The target is the small subunit of acetolactate synthase from Eubacteriales, the regulatory partner of an enzyme in branched-chain amino acid synthesis. The site comprised an exposed strand edge, the largely hydrophobic surface between that strand and a helix, and a stretch near the C-terminus.

Target sequence: MQEYVLSVKVANNEGVLLRVSSLFSRRCFNIKSLNAAETEVPEVSRLTIVVAGDLKVLEQIKNQLMKLHDVKEVKILTDAVCREHVIVRAGRSVEDRRGIVEVANLFRAKSVDIAEDSIMLELTGKPEKIDSFISLLKPFGIVKMVRSGISALERD

Starting binder, an 83-residue minibinder: MSISRFLAALSDFREKADVESYSLRLESRRVEDDDGDPRTVYRLSVSLRYKDGDDYKDAELSLPLTDRREALAAFFAAFDLLR

Co-folded model of the target and the binder:
């Protein structure tokens, strides 16, 4: 299933977020992640939405969002820098540590906390790199994990 | 924890702490229920960085959710509270 990134700039005005929420609730079924953050303009926020599904449906959502007064920009990102951050603790036993270190080295992940039978690692990269990293850690056991969601900006 | 309690805790934290930055996210995962059938679950997360005197400290709130409409509503309600 194809994934797409939608970037939406919204002004921080009354009621706009309720209208945006309603649009996503009715139309977009396969939301993988949503991220909200400030922009370089203090009263403008950016929503980054990763969806899996049909581009035709996504274009309909884009057009509907653009009709809202306080939505300043909507882009479907086709050539974008995407980054995701993960912190994961992996390992079940002392024997697992060697394999975990090998995976960390392959991905250039940082060891941020080392215990007797597990290692906490962090990695920033493209979402597919993060997926591969986690997939290779699964055989050693994932004790706990947090992913920060996807940040994306269109290239110039 | 419920959505109401999550939002109340977030609002209370915002009032009492000098928040410098936040990260708000909603993510979904496919899991299997007790019968092995696939279903989608959601996690709403907020990471906050705030000042405590001269030091910065971090706080996290997390809320697992199973309903898509509730998860989206909670995300946007939290976003409205944060800015």
């Amino acid at each position: 299933m194809q994934e797409y990134v939608l970037s939406v700039k919204v002004a921080n005005n009354e009621g706009v977020l309720l209208r945006v929420s309603s649009l996503f609730s009715r139309r977009c079924f396969n939301i993988k992640s949503l991220n909200a953050a400030e922009t370089e303009v203090p009263e403008v926020s950016r929503l980054t939405i990763v969806v899996a599904g049909d581009l035709k449906v996504l274009e309909q959502i884009k057009n509907q969002l653009m009709k809202l007064h306080d939505v300043k920009e909507v882009k479907i990102l086709t050539d974008a820098v995407c980054r995701e951050h993960v912190i994961v603790r992996a390992g079940r036993s002392v024997e697992d540590r060697r394999g975990i270190v090998e995976v960390a080295n392959l991905f250039r992940a940082k060891s941020v906390d080392i215990a007797e039978d597990s290692i906490m690692l962090e990695l920033t990269g493209k979402p597919e790199k993060i997926d591969s990293f986690i997939s290779l850690l699964k055989p050693f056991g994932i004790v706990k994990m947090v992913r920060s969601g996807i940040s994306a900006l269109e290239r110039d | 924890m419920s959505i109401s309690r999550f939002l109340a805790a977030l609002s209370d934290f915002r009032e009492k702490a000098d928040v410098e930055s936040y990260s708000l996210r909603l993510e979904s995962r496919r899991v299997e229920d007790d019968d092995g059938d696939p279903r989608t679950v959601y996690r709403l997360s907020v990471s906050l960085r705030y000042k405590d005197g001269d030091d910065y400290k971090d706080a996290e709130l997390s809320l697992p959710l199973t309903d898509r409409r509730e998860a989206l509503a909670a995300f946007f309600a939290a976003f409205d509270l944060l800015r």

All structures and binding outcomes here were computed; none was measured.

At the start, the binder's first strand paired with the backbone of target Lys32, Leu34 and Ala36, while its second helix lay against the adjoining surface. Each trial altered the best binder so far, the incumbent, and was judged against it.

Trial 1 made Leu72Ile in the binder's second helix, where leucine had rested against target Ser25. Our model suggested that this enhanced recognition of the target. The isoleucine instead met target Phe24 and Ile31, probably better partners for a hydrocarbon side chain than a polar serine. The variant became the incumbent.

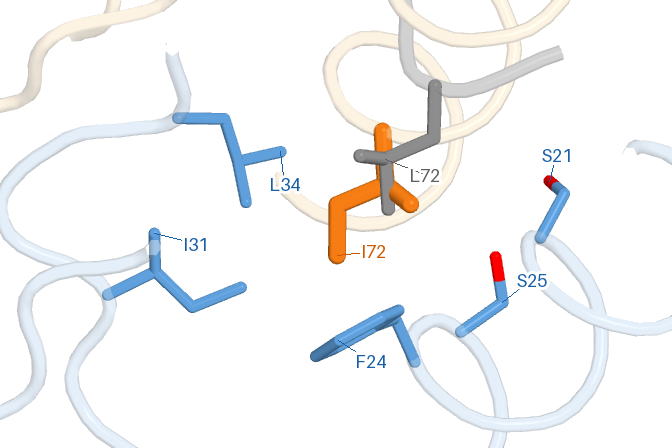
Leu72Ile near target Phe24, Ser25 and Ile31, with the old side chain gray, the new one orange and target residues blue. These views use one predicted model apiece and draw its polar contacts as dashes; the text follows the consensus of the predictions, so the two can differ.

Trial 2 made Phe76Asn on the same helix, replacing a ring nestled among target Leu17, Val20, Ser21, Phe24 and Leu47. What followed was a steep decline in predicted binding. No reliable complex emerged, presumably because a small polar amide could not fill this hydrophobic hollow. The incumbent stood.

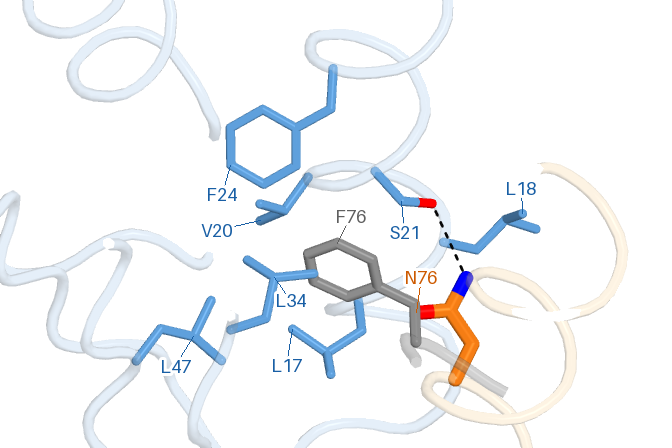
Phe76Asn among target Leu17, Val20, Phe24 and Leu47.

Trial 3 made Ser28Glu in the binder's first strand. The serine had hydrogen-bonded to the backbone of target Ile31, and its main chain had paired with target Lys32. If tested, the variant would be expected to come out far behind the incumbent, and it was dropped. Glutamate kept the pairing but lost the Ile31 bond, probably being too long and unable to donate as a hydroxyl does. Binder Arg29 also came close to the like charge of target Arg147.

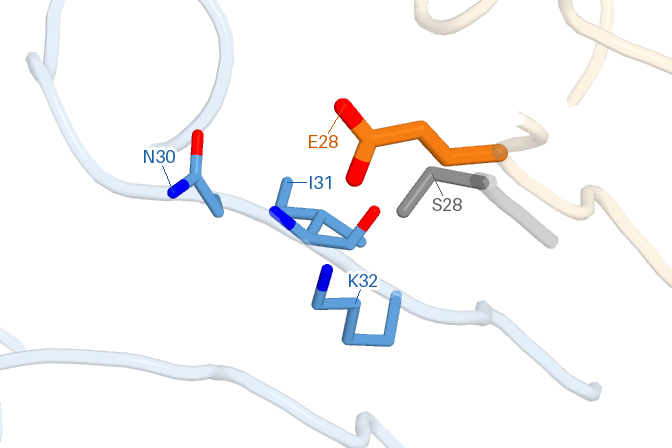
Ser28Glu beside target Asn30, Ile31 and Lys32.

Trial 4 made Arg83Leu at the binder's C-terminus, where arginine had bonded to the backbone of target Ala11 and Asn13 and touched Asn12 and Leu17. With leucine present, modelled binding appeared diminished. The packing survived but the hydrogen bonds did not, suggesting that this polar loop preferred a polar partner. Arginine stayed.

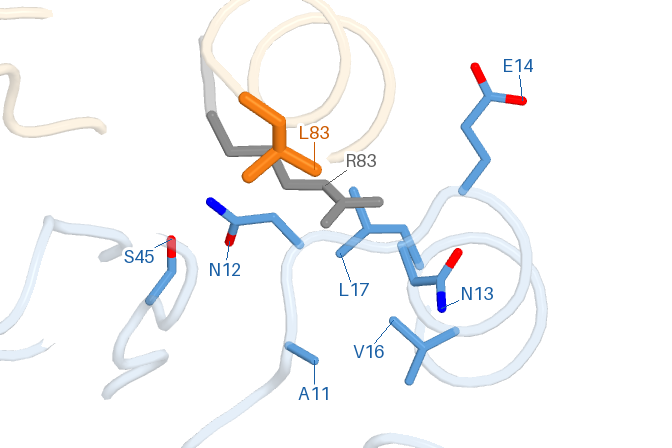
Arg83Leu near target Ala11, Asn12, Asn13 and Leu17.

Trial 5 made Leu24His in the first strand. Leucine had leaned on target Ala36, with backbone hydrogen bonds to that residue and Asn35. This variant's predicted binding was weaker than the incumbent's. Only the pairing with Ala36 remained, and binder Phe75 lost touch with target Leu47. A polar ring may have fitted poorly beside the hydrophobic core of the interface, and leucine was kept.

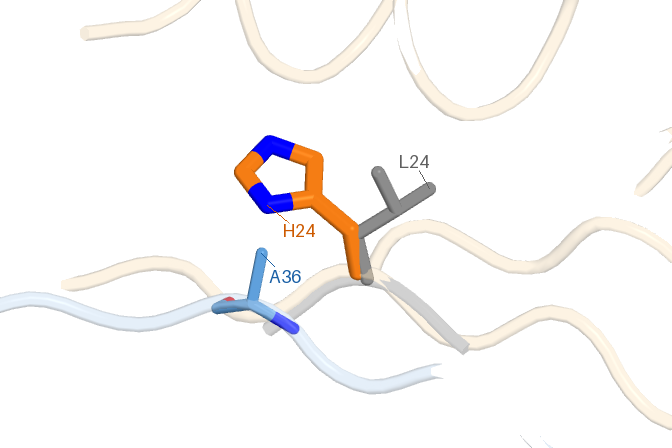
Leu24His beside target Ala36.

Trial 6 combined Ser23Glu and Glu27Arg in the first strand, Tyr42Trp in the second, and Asp80Met in the second helix. Ser23 had bonded to the backbone of target Ser148, and Glu27 had grazed target Lys32, Ser33 and Arg147. Tyr42 had no lasting contact, while Asp80 lay on target Leu17. The variant's predicted affinity rose above the incumbent's, and all four were carried forward.

Glu23 now hydrogen-bonded to target Asn35 and the Gly149 backbone. Arg27 formed a salt bridge with target Glu84, although it also lay against the positive Arg147. Trp42 reached target Ile31, and Met80 spread across target Glu14, Leu17 and Leu18. Both the new polar contacts and the wider hydrophobic cover could have helped, but their shares could not be separated.

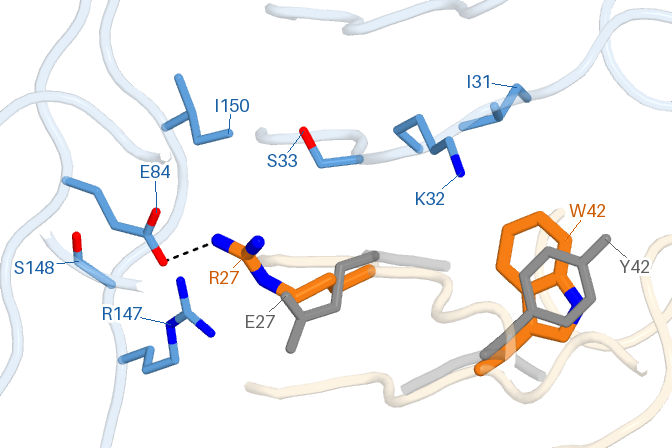
Glu27Arg and Tyr42Trp with target Ile31, Glu84 and Arg147.

Trial 7 made Phe75Met in the second helix, where the ring had covered target Leu34, Asn35, Ala36 and Leu47. The model suggested that recognition was essentially unaffected. Methionine kept these contacts except Leu47, so a flexible hydrophobic chain could apparently stand in for the ring. Phenylalanine was retained.

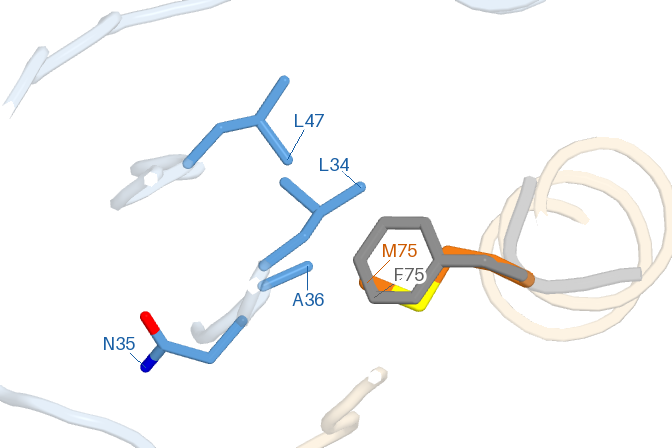
Phe75Met against target Leu34, Asn35, Ala36 and Leu47.

Trial 8 made Phe79Met a turn further along, replacing a ring that touched target Leu17, Ala36, Ser45 and Leu47. Introducing it brought an improvement in computed binding. Methionine gave up Ser45 but kept the hydrophobic partners, and binder Phe76 gained contact with target Leu17. The slimmer chain may have let the helix settle better. This became the incumbent.

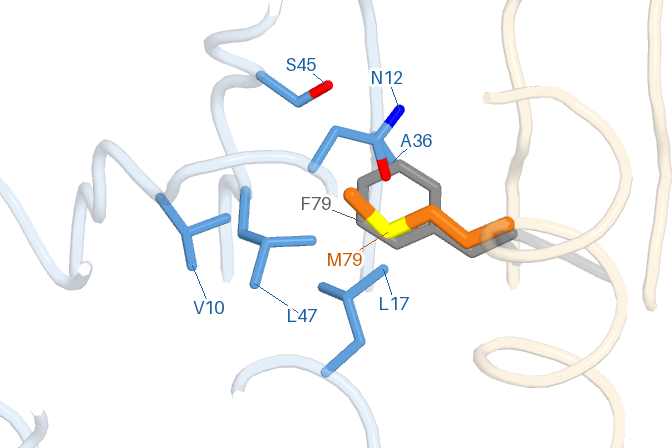
Phe79Met among target Leu17, Ala36, Ser45 and Leu47.

Trial 9 made Arg25Gln in the first strand. Arginine had bonded to the backbone of target Arg147 and lain along Ser148 and Gly149. In a test, the variant would be predicted to finish level with the incumbent. Glutamine kept the packing and bonded to the target's Ser148 backbone instead, so the positive charge seemed dispensable. The substitution was not adopted.

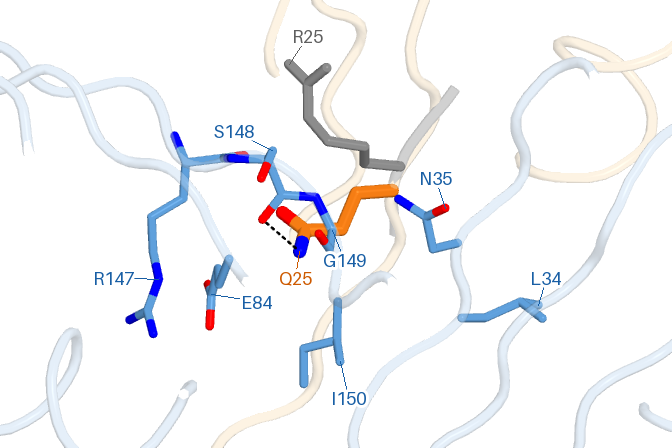
Arg25Gln beside target Arg147, Ser148 and Gly149.

Trial 10 combined Glu23Lys, Arg29Tyr, Glu60Met and Phe75Arg. Glu23 had bonded to the backbone of target Gly149, and Arg29 had no consistent partner. Glu60, on the third strand, had touched target Val146, while Phe75 covered target Leu34 to Ala36 and Leu47. With these substitutions, predicted binding appeared greatly diminished, and they were discarded. The model found no convincing placement. Burying a charge at position 75 was a plausible cause, though the other changes could have contributed.

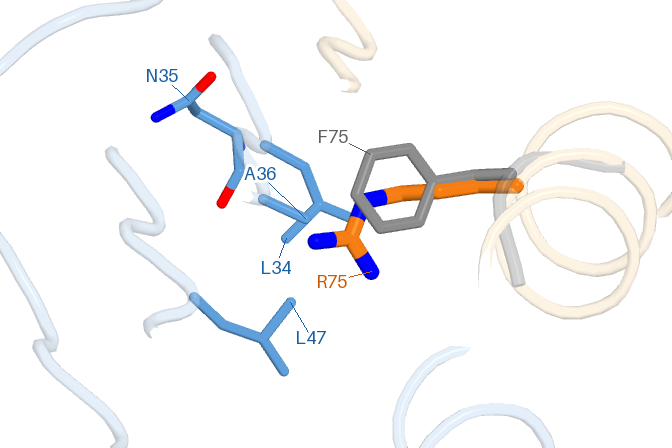
Phe75Arg, laid onto the incumbent's pose, near target Leu34, Ala36 and Leu47.

Trial 11 combined Leu26His, Ser28Asp, Phe75Trp and Arg83His. Leu26, in the first strand, had both paired with and packed against target Leu34. Ser28 had bonded to target Ile31 and Lys32, Phe75 occupied its usual patch, and Arg83 now touched target Asn12 and formed a salt bridge with Glu14. The computed binding of this variant was far weaker than the incumbent's, and it was set aside. With no trustworthy complex, blame could not be assigned, but a carboxylate at 28 recalled trial 3, and tryptophan may have crowded position 75.

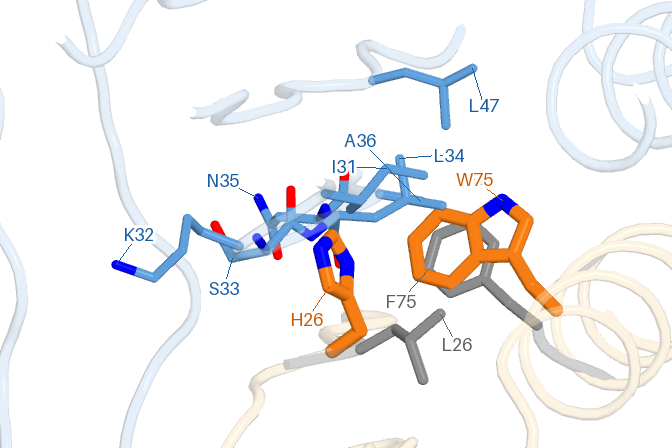
Phe75Trp and Leu26His, laid onto the incumbent's pose, near target Leu34, Ala36 and Leu47.

Trial 12 paired Arg25Asn with Glu60Arg. Arg25 had still engaged target Arg147 to Gly149, and Glu60 had touched target Val146. The variant's modelled affinity climbed above the incumbent's, and it took over. Asn25 hydrogen-bonded to target Ser33 while staying against Gly149. Arg60 kept the Val146 contact and bonded to the target's Arg147 backbone, as Arg25 had done. The pair may have worked by handing over that bond and adding another, though neither was tried alone.

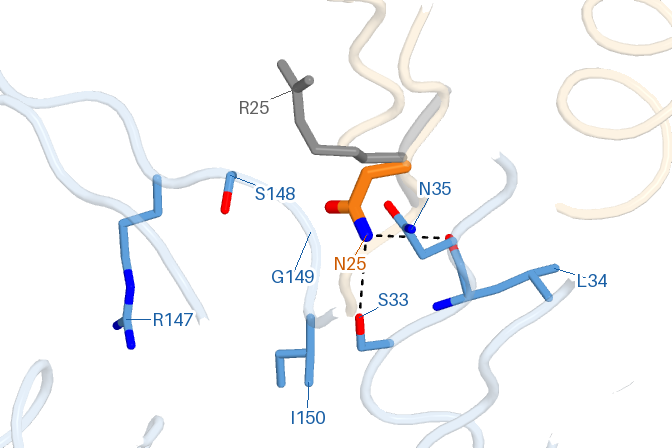
Arg25Asn near target Ser33, Arg147 and Gly149.

Trial 13 combined Glu23Ser, Leu26Phe, Arg69Gln and Phe75His. Glu23 had contacted target Asn35 and Gly149, and Leu26 target Leu34. Arg69, in the second helix, had only brushed target Ser25 and Arg26, while Phe75 lay over the target strand and Leu47. Our model suggested that the set severely hindered recognition, so the incumbent remained. The binder could not be placed with confidence. Altering both residues that covered target Leu34 from positions 26 and 75 may have spoiled the fit.

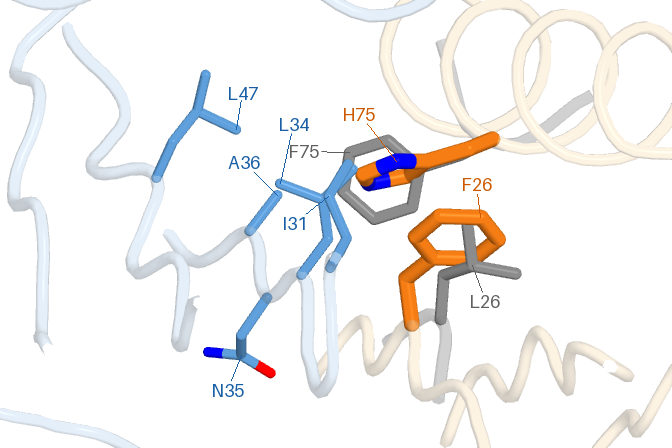
Phe75His and Leu26Phe, laid onto the incumbent's pose, near target Ile31, Leu34 and Leu47.

Trial 14 made Tyr22Leu in the first strand, where tyrosine had rested on target Glu38. Making this change produced no real shift in predicted binding. Leucine found no stable partner, implying that this peripheral contact mattered little. Tyrosine stayed.

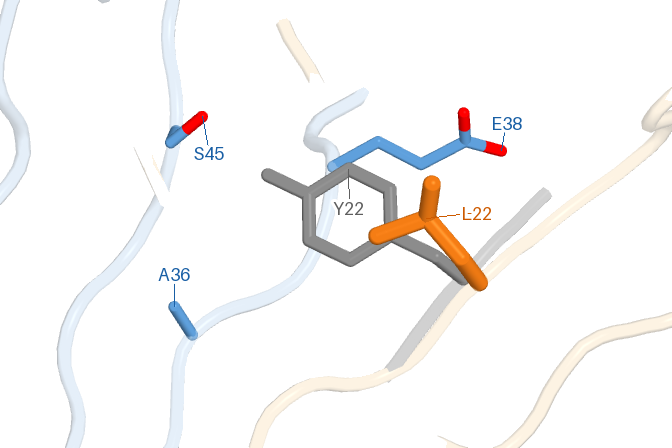
Tyr22Leu near target Ala36, Glu38 and Ser45.

Trial 15 paired Leu26His with Phe75Met. Both original residues had packed against target Leu34, with Phe75 also reaching Asn35, Ala36 and Leu47. If tested, the pair would be expected to fall far behind the incumbent, and it was rejected. No dependable pose was found. Since Phe75Met had been tolerated on an earlier incumbent, suspicion fell on the polar histidine beside target Leu34, although the combination could have been responsible.

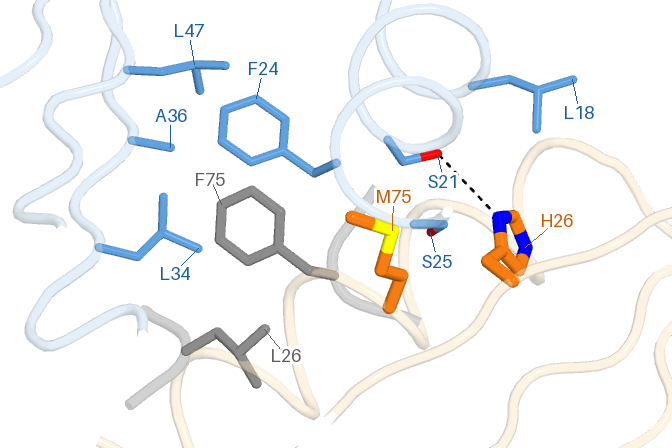
Phe75Met and Leu26His with target Phe24, Leu34, Ala36 and Leu47.

Trial 16 made Phe75His alone, replacing the ring over target Leu34, Asn35, Ala36 and Leu47. In its presence, computed binding appeared sharply reduced, and phenylalanine was kept. The complex was again ill-defined, so this substitution could by itself have accounted for trial 13. As methionine had served here, the position seemed to need hydrophobicity more than a ring.

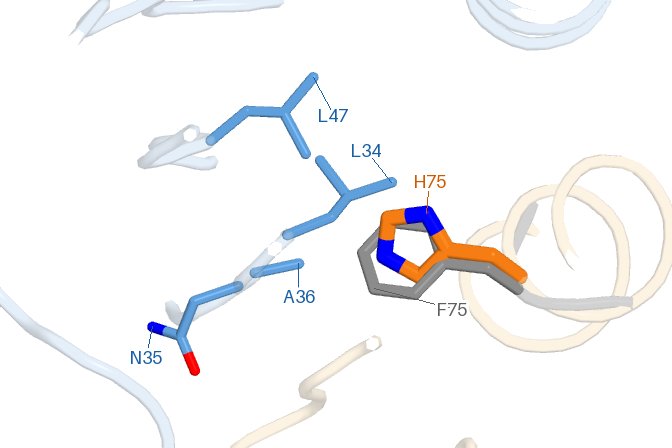
Phe75His, laid onto the incumbent's pose, against target Leu34, Asn35, Ala36 and Leu47.

Trial 17 made Arg83Gln, the terminal arginine by now touching only target Asn12. This variant's predicted binding was on par with the incumbent's. Glutamine kept that contact and added a hydrogen bond to the same residue. Together with the earlier leucine, this suggested that polarity counted for more than charge here. Arginine remained.

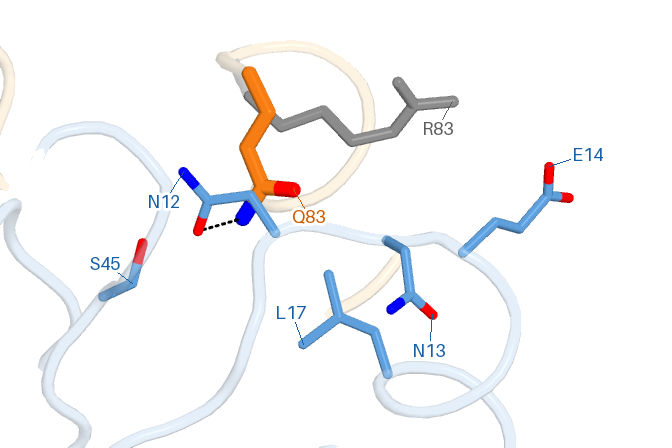
Arg83Gln near target Asn12, Asn13 and Glu14.

Trial 18 paired Asn25Ser with Phe76Tyr. Asn25 had bonded to target Ser33 and touched Gly149, while Phe76 sat among target Leu17, Val20, Ser21, Phe24, Leu34 and Leu47. The variant's modelled affinity sank far below the incumbent's, and neither substitution was kept. Serine lost the Ser33 bond and scarcely reached the target, and tyrosine lost Leu17 and Leu47. Binder Arg60 also let go of the target's Arg147 backbone. A hydroxyl in the hydrophobic hollow was a likely liability, but the shortened residue 25 may have shared the blame.

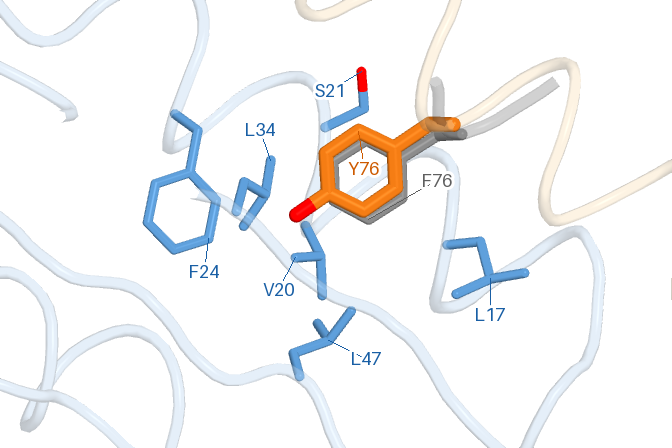
Phe76Tyr among target Leu17, Val20, Phe24, Leu34 and Leu47.

Trial 19 made Ala73Val in the second helix, where alanine had just skimmed target Ser21. The model suggested no appreciable effect on recognition. Valine made only glancing contact with target Ser21 and Ser25, apparently too little to matter, and alanine stayed.

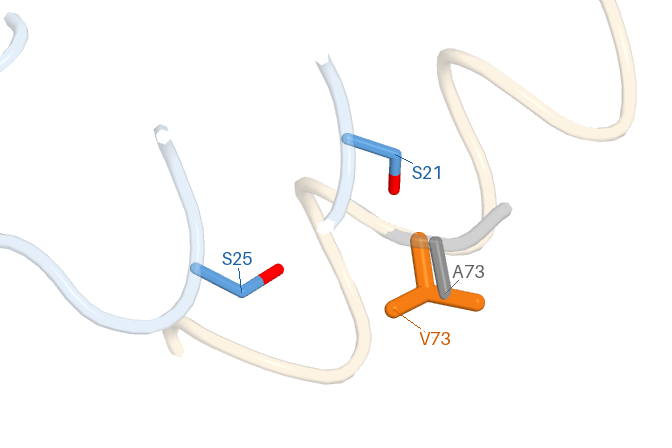
Ala73Val near target Ser21 and Ser25.

The best design overall was therefore the one from trial 12, carrying Ser23Glu, Arg25Asn, Glu27Arg, Tyr42Trp, Glu60Arg, Leu72Ile, Phe79Met and Asp80Met. It was predicted to bind far better than the starting binder, through a confidently modelled interface.

Final binder: MSISRFLAALSDFREKADVESYELNLRSRRVEDDDGDPRTVWRLSVSLRYKDGDDYKDARLSLPLTDRREAIAAFFAAMMLLR

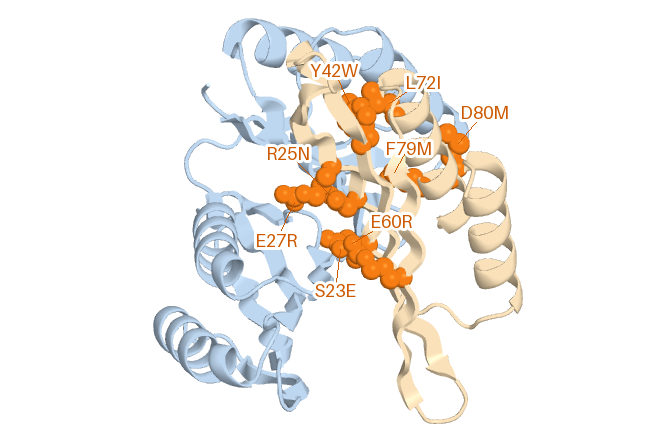
The final complex, with the target pale blue, the binder pale orange and side chains that differ from the start as orange spheres.

The predictions favored a binder that pairs a strand with target Lys32, Leu34 and Ala36 and lays a hydrophobic helix face alongside. On the strand, they favored leucine at binder positions 24 and 26 and a small hydrogen-bond donor, serine, at 28. On the helix, they favored isoleucine at 72 against target Phe24, phenylalanine or methionine at 75 over target Leu34, phenylalanine at 76 in the hollow, and methionine at 79 by target Leu17 and Leu47. Binder Arg68, never varied, bonded to the target backbone at Phe24, Ser25, Arg27 and Phe29.

Other favored binder residues arrived in groups, so their individual value was less certain. Trp42 and Met80 extended the hydrophobic cover, while Glu23, Asn25, Arg27 and Arg60 supplied polar partners for the target's Ser33, Glu84 and the backbone from Arg147 to Gly149. Position 83 appeared to prefer a polar side chain, and positions 22 and 73 were indifferent to the changes tried. Above all, the predictions argued against polar or charged groups at binder positions 75 and 76, histidine at 24 and probably 26, and an acidic side chain at 28.